Fitting a nanobody to a bacterial response regulator

The target is a bacterial response regulator receiver protein, possibly just one domain of it. The site includes a helical patch at Ile44, Gly45, Leu48 and Asp49, a helix and loop running from Gln71 to Val80, and the acidic pair Glu101 and Glu102.

Target sequence: MPKFPLKRVMYIEDEPDIRSIVQIALEKIGGLTVTTCGSGRETIGLALDFNPDLILLDVMMPDMDGFAVLQAIRSLPQLVNVPVVFVTAKTQSHEIDQYKEEGISDIITKPFDPVALPKIINDIWEKIYE

Starting nanobody: QVQLQESGGGLVQAGGSLRLSCAASGRTSSIISTGWFRQAPGTEREFVAAIIWSDDTTYYADSVKGRFTISIDKAKNTVYLQMNSLKPEDTAVYYCAAAAALGRRYYATYWGQGTQVTVSS

Computed backbone of the complex, before any changes:
């Protein structure tokens, strides 16, 4: 089945207050089905159970390198084609270019307005599947 | 390219066991992982279990934990799914799939044709 429209979003973020705010915004404003994960270690198991359409991945987690999480996602048949969007405070163009060389679908910069986030990710989703 | 062939499906009573095989051929050195998936009529295909070829790390769907075991014989390029304590809800076509590396940052997914498992009450 095509993945249009976007329904299932997984957000990987170690800060619990940010996880809660984003989950509420994506569910209540975006109408999406959302799960969140605070640990790189638990990401793969949760992603396999949840079967996301899109993964938002904070690359600045202290427990696990976001690129290592990306590689683990790419190593499994269920997850290898799931679009991954990095969430980062880094804004320099060479850093953004380096991230895109790793095969991610797009980048969201911090800080972001949680109220605007559902529209941001729907716009990204439409670009992936144009 | 990688070709996958499932075998071992059939009819079994509830509480019984089956072992499925997924034999890989072609460019098998490119395979990173193999997973099992299932689809019953009128439902979406769902994840069952997966194994990473390099280190034998395994993953299981909650619905099969403790009943199913995934394993690999790397010499035969074959992944197995041992299914114990089968329930009528396990009735489905079972598919294996492999994730393969085609180069740096390039991956492909290959699917088998499926094997029917039917669990009677």
């Amino acid at each position: 089945m095509p993945k249009f429209p976007l329904k299932r979003v997984m957000y990987i973020e170690d800060e619990p207050d940010i996880r809660s705010i984003v989950q509420i915004a994506l569910e209540k404003i975006g109408g999406l089905t959302v799960t969140t994960c605070g640990s790189g270690r638990e990401t793969i198991g949760l992603a396999l159970d949840f079967n996301p359409d899109l993964i938002l991945l904070d690359v600045m987690m202290p427990d696990m390198d976001g690129f290592a999480v990306l590689q683990a996602i790419r190593s499994l048949p269920q997850l290898v084609n799931v679009p991954v969007v990095f969430v980062t405070a880094k804004t320099q163009s060479h850093e953004i270019d380096q991230y895109k060389e790793e095969g991610i679908s797009d980048i969201i910069t911090k800080p972001f307005d949680p109220v605007a986030l559902p529209k941001i990710i729907n716009d990204i989703w439409e670009k992936i599947y144009e | 390219q990688v070709q996958l062939q499932e075998s071992g499906g059939g009819l079994v009573q509830a509480g019984g066991s089956l072992r499925l095989s997924c034999a890989a051929s072609g460019r098998t050195s490119s395979i990173i992982s193999t997973g099992w998936f299932r689809q019953a009529p009128g439902t979406e295909r769902e994840f069952v279990a997966a194994i990473i070829w390099s280190d034998d790390t395994t993953y299981y769907a909650d619905s099969v934990k403790g009943r199913f075991t995934i394993s690999i014989d790397k010499a035969k390029n074959t992944v197995y799914l041992q299914m114990n304590s089968l329930k009528p809800e396990d009735t489905a076509v079972y598919y294996c799939a492999a994730a393969a590396a085609l180069g740096r940052r390039y991956y492909a997914t290959y699917w088998g044709q499926g094997t029917q498992v039917t669990v009677s009450s």

Residues are numbered sequentially along each chain, without an antibody numbering scheme. Each candidate is made from the running best and compared with it. The structures and binding effects, however believable, are computed and have not been measured.

The first candidate changes the binder's Thr34 to Asp in CDR1 and Tyr59 to Arg in CDR2. The predicted effect is negative. Thr34 only grazes the target's Pro77, while Tyr59 lies against its Ile44, Leu48 and Leu76. The variant has no reliable pose. Charges may suit these nonpolar neighbours poorly, but the two effects cannot be separated.

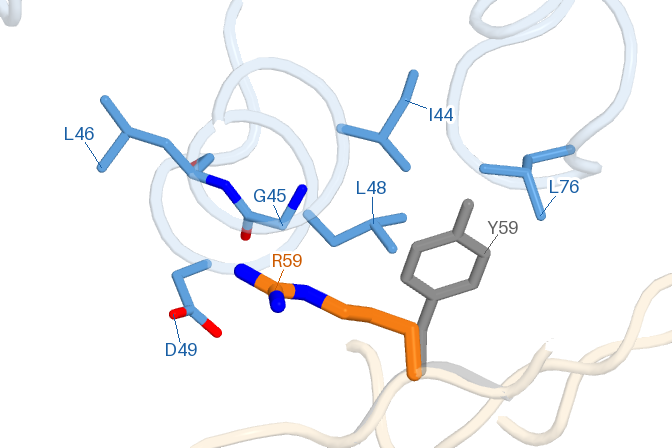
Tyr59 to Arg, overlaid on the earlier pose near target Ile44, Leu48 and Leu76, with the old side chain gray, the new one orange and the target blue. The close-ups each come from a single predicted structure, whose polar contacts are dashed; the text goes by what most predictions agree on, which may be fewer bonds.

Changing Tyr59 to Val alone is expected to hurt. The model cannot place this variant with confidence. Valine is hydrophobic but short, and probably cannot cover the target's Ile44, Leu48 and Leu76 as the ring does.

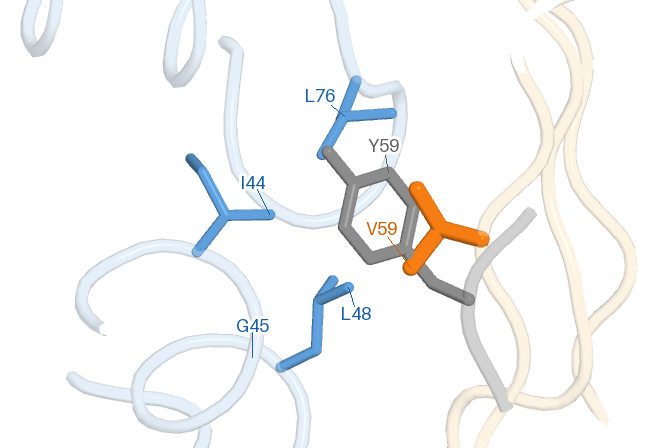
Tyr59 to Val beside target Ile44, Leu48 and Leu76.

Ala50 to Leu, in CDR2, is predicted to stabilize the complex. Alanine hardly reaches the target's Leu76, whereas leucine rests against Leu48 and Pro77, plausibly filling a hydrophobic gap. Elsewhere, the binder's Thr109 gains packing and a backbone hydrogen bond at target Pro77, while its Ile52 and Tyr59 let go of Leu76. This becomes the running best.

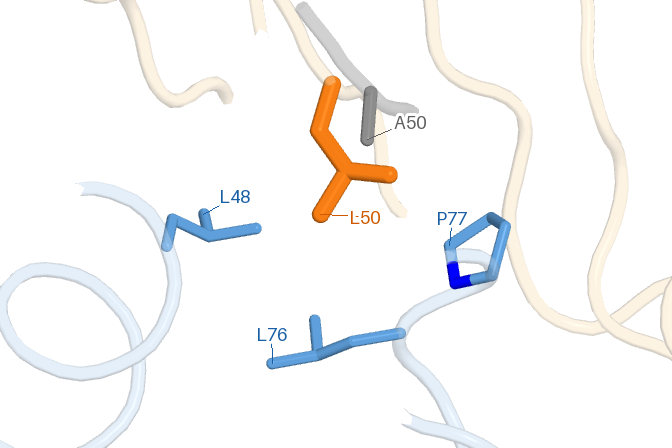
Ala50 to Leu with target Leu48, Leu76 and Pro77.

The next candidate combines Ser33 to Asn in CDR1 with Ala99 to Phe in CDR3, and is expected to hurt badly. Ser33 hydrogen bonds to the backbone of target Ser75, and Ala99 nestles against Ser75 and Pro77. No dependable pose emerges. Either larger side chain could crowd this stretch.

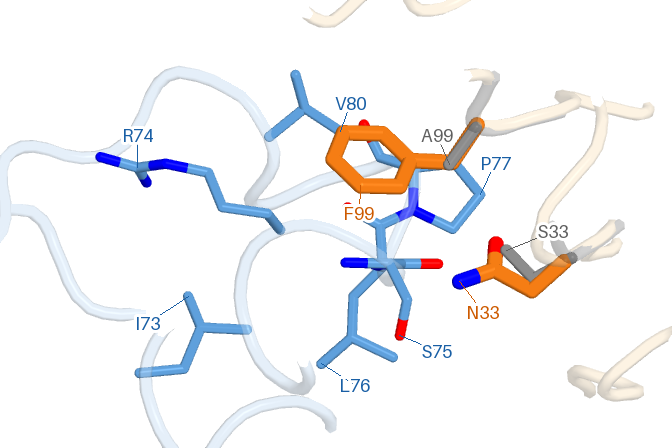
Ser33 to Asn and Ala99 to Phe, overlaid on the earlier pose around target Ser75, Leu76 and Pro77.

For Tyr59 to Leu, the predicted effect is strongly negative. Tyrosine covers the target's Ile44 and Leu48, and with leucine the binder's placement is uncertain. Taken with valine, this suggests that hydrophobicity is not enough and the broad ring matters.

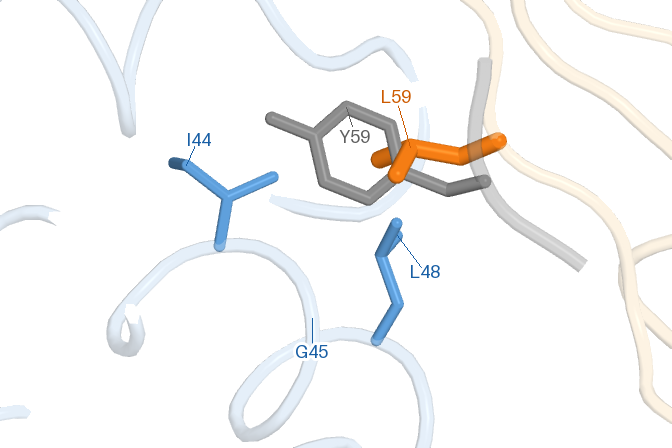
Tyr59 to Leu next to target Ile44, Gly45 and Leu48.

Pairing Ala98 to Pro with Arg104 to Lys, both in CDR3, is predicted to destabilize the complex severely. Ala98 just brushes target Pro77, Arg104 has no lasting partner, and the variant finds no clear pose. The contacts explain little, though proline might distort the binder's backbone.

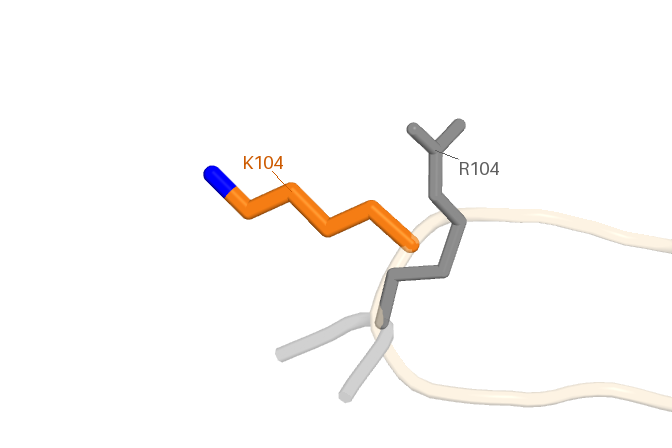
Arg104 to Lys, with no target residue near enough to draw.

Ile32 to Leu in CDR1, together with Ala101 to Arg in CDR3, is expected to help. Leucine keeps isoleucine's contact with target Ser75, and arginine lightly touches Gln71, where alanine had no regular partner. These small differences do not explain the gain or show which replacement supplies it. Both join the running best.

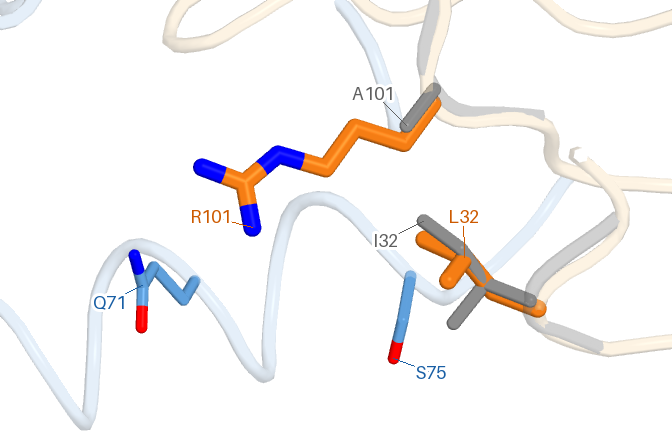
Ile32 to Leu and Ala101 to Arg near target Ser75 and Gln71.

Combining Tyr59 to Leu with Tyr107 to Leu in CDR3 has a strongly negative predicted effect. Tyr59 spans the target's Ile44, Gly45 and Leu48, and Tyr107 leans on its Arg74. Without the rings, no trustworthy pose is found. Leu59 already fares badly alone, so this says little about position 107.

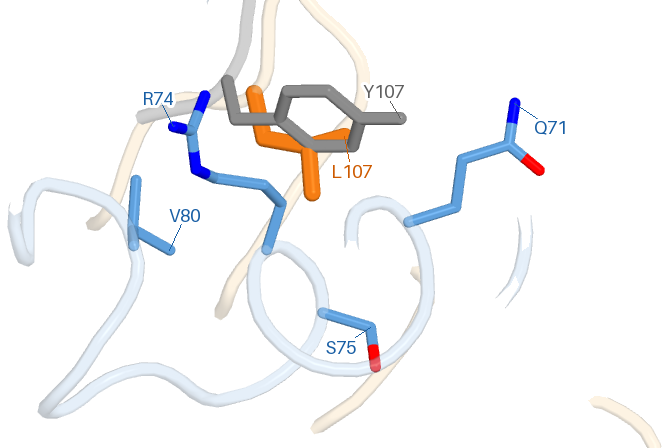
Tyr107 to Leu, overlaid on the earlier pose near target Arg74 and Val80.

Arg104 to Ser is expected to make little difference. In the running best, this arginine now forms a salt bridge with target Glu102, while serine holds no steady contact. The bridge seems dispensable, perhaps because water competes for both charges. Arg104 stays.

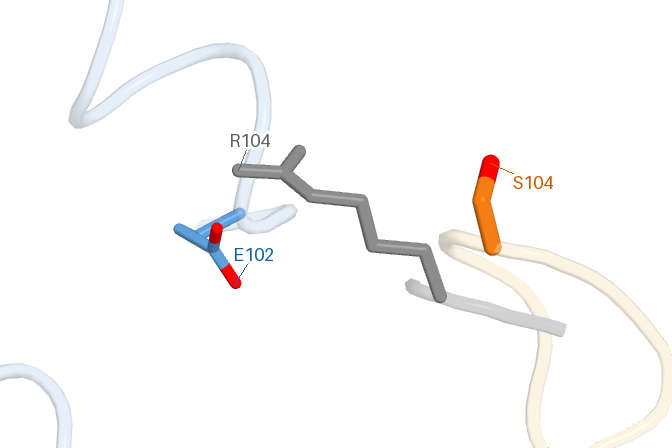
Arg104 to Ser with target Glu102.

Replacing Ala99 with Ser is predicted to destabilize the complex greatly. Serine retains alanine's contacts with target Ser75 and Pro77 and adds a hydrogen bond to the backbone of Arg74, so the contacts do not account for the result. Burying a hydroxyl may cost more than the bond repays.

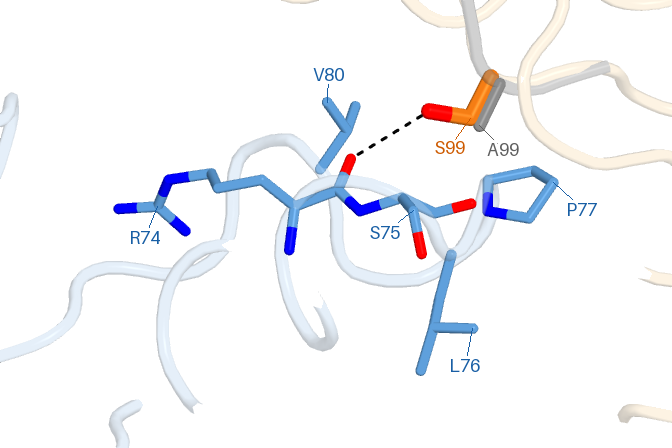
Ala99 to Ser among target Arg74, Ser75 and Pro77.

Turning Leu50 back to Ala is expected to hurt considerably. Leucine's contact with target Pro77 gives way to a faint touch on Leu76, and the binder's Thr109 loses its hydrogen bond to Pro77. The binder's Phe47, Ile52 and Ala99 pick up contacts, apparently without compensating. This supports a need for bulk at position 50.

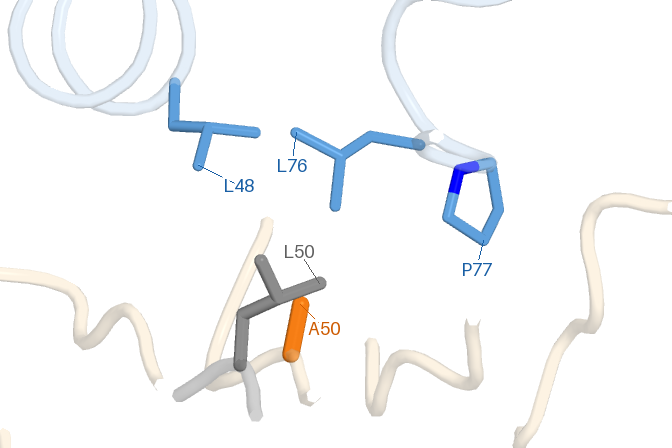
Leu50 to Ala beside target Leu48, Leu76 and Pro77.

With Leu32 to Glu, the predicted effect is sharply negative. Leucine sits against target Ser75, whereas the glutamate variant has no convincing pose. A charge is probably costly to shield from water in a spot that accepts isoleucine and leucine.

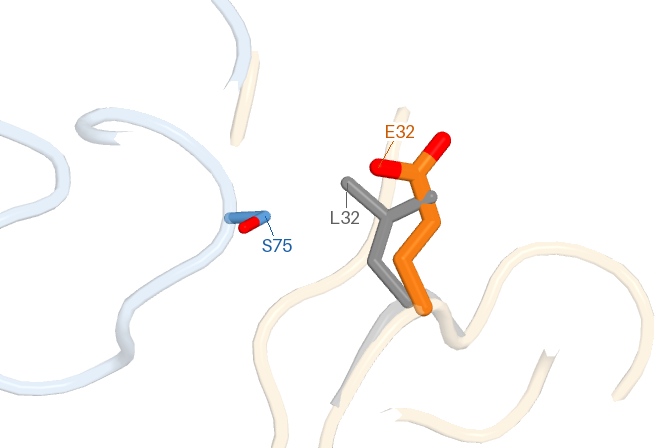
Leu32 to Glu, overlaid on the earlier pose at target Ser75.

Ala97 to Trp, at the base of CDR3, is predicted to be very destabilizing. Alanine only skims target Pro77, and tryptophan leaves the pose unresolved. A light contact evidently need not mean room for a large ring.

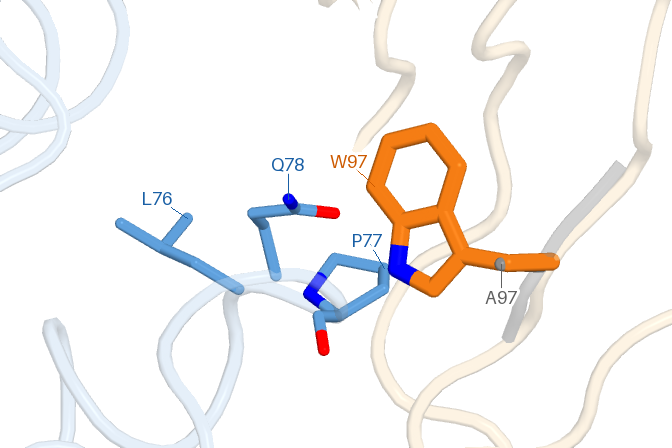
Ala97 to Trp, overlaid on the earlier pose near target Leu76, Pro77 and Gln78.

Changing Thr109 to Leu in CDR3 is expected to hurt a great deal. Threonine rests on target Pro77 and hydrogen bonds to its backbone, while the leucine variant cannot be placed reliably. The missing hydroxyl, the extra bulk or both may be responsible.

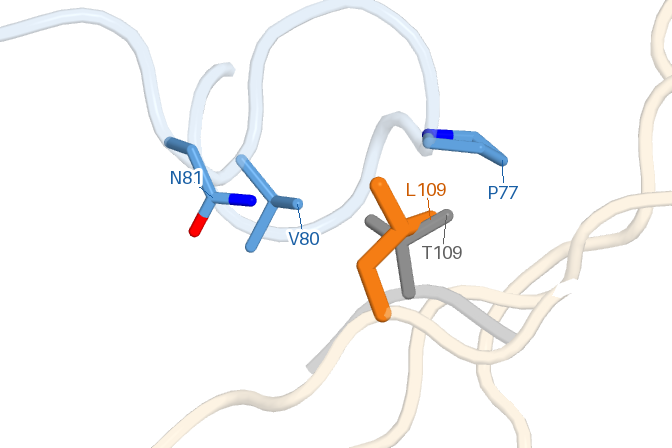
Thr109 to Leu near target Pro77, Val80 and Asn81.

Ser33 to Asn on its own has a large negative predicted effect. Serine hydrogen bonds to the backbone of target Ser75, and with asparagine no firm pose appears. An amide can donate such a bond too, but its longer reach probably does not fit. This replacement could be enough to explain its earlier pairing with Phe99.

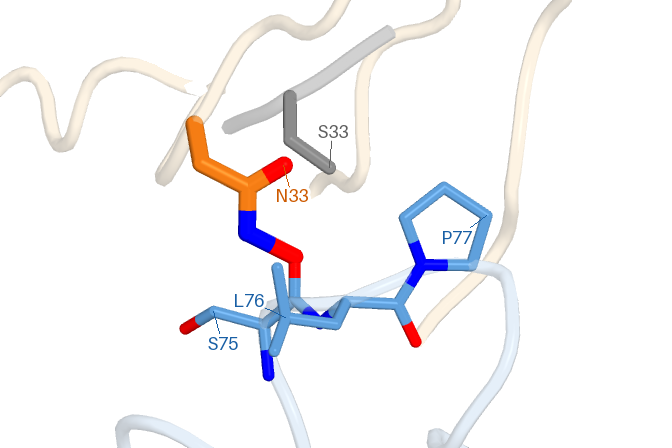
Ser33 to Asn beside target Ser75, Leu76 and Pro77.

Thr109 to Ser is predicted to stabilize the complex. Serine keeps the hydrogen bond and packing at target Pro77 and also meets Val80. The binder's Leu50 and Ala99 now reach Leu76, and its Trp111 reaches Pro77. Shedding a methyl group while keeping the hydroxyl may let the target's loop settle closer. This is the new running best.

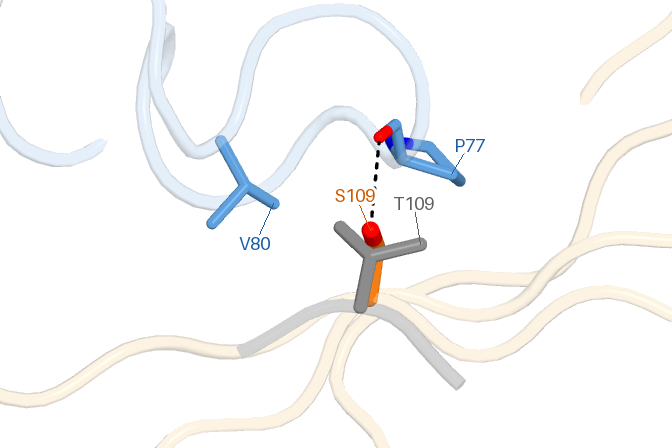
Thr109 to Ser with target Pro77 and Val80.

Leu32 to His with Ser33 to His is expected to hurt severely. The original pair holds target Ser75 through packing and a backbone hydrogen bond, and the variant's position is indeterminate. The polar rings may fit poorly here, though neither can be singled out.

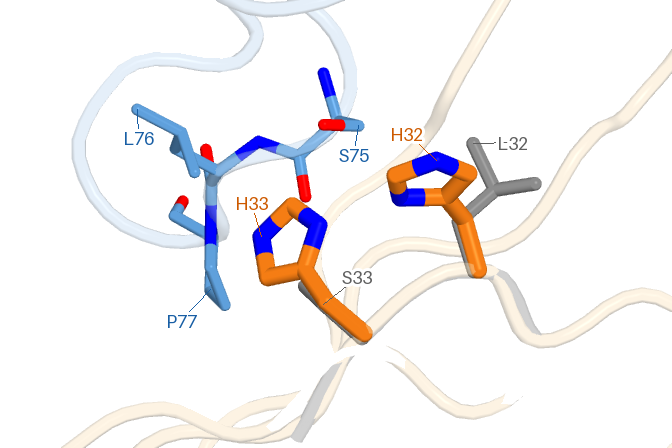
Leu32 to His and Ser33 to His, overlaid on the earlier pose by target Ser75, Leu76 and Pro77.

The best design overall carries Ile32 to Leu, Ala50 to Leu, Ala101 to Arg and Thr109 to Ser. It has a confidently modelled interface and is predicted to bind far better than the starting nanobody.

Final nanobody: QVQLQESGGGLVQAGGSLRLSCAASGRTSSILSTGWFRQAPGTEREFVALIIWSDDTTYYADSVKGRFTISIDKAKNTVYLQMNSLKPEDTAVYYCAAAARLGRRYYASYWGQGTQVTVSS

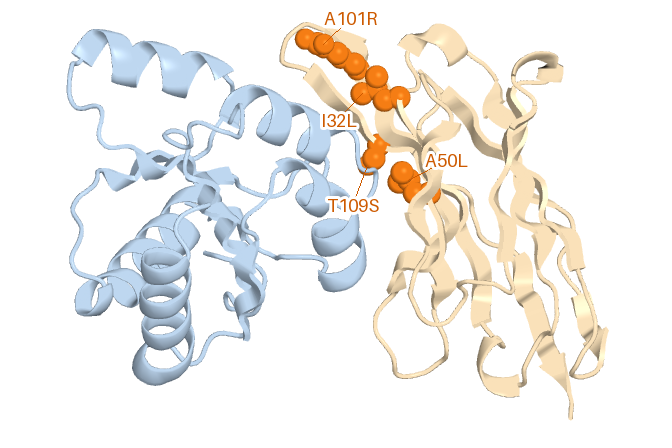
The final complex, with the target pale blue, the binder pale orange and the side chains that differ from the start as orange spheres.

The predictions favor a binder that closely grips the target's Ser75, Leu76 and Pro77 and covers the neighbouring Ile44 and Leu48. On the binder, that means tyrosine at 59 over the helical patch, leucine at 50 spanning Leu48 and the loop, and an aliphatic side chain at 32 against Ser75. Serines at 33 and 109 offer short hydrogen bonds to the target's backbone, while alanines at 97 and 99 sit close to Pro77.

Further out, the binder's Tyr107 meets target Arg74, and its Glu44 and Arg104 form salt bridges with target Arg8 and Glu102, although the latter bridge appears optional. The predictions argue against trading the ring at 59 for valine or leucine, shrinking 50 to alanine, putting an acid at 32 or a hydroxyl at 99, and adding bulk at 33, 97 or 109.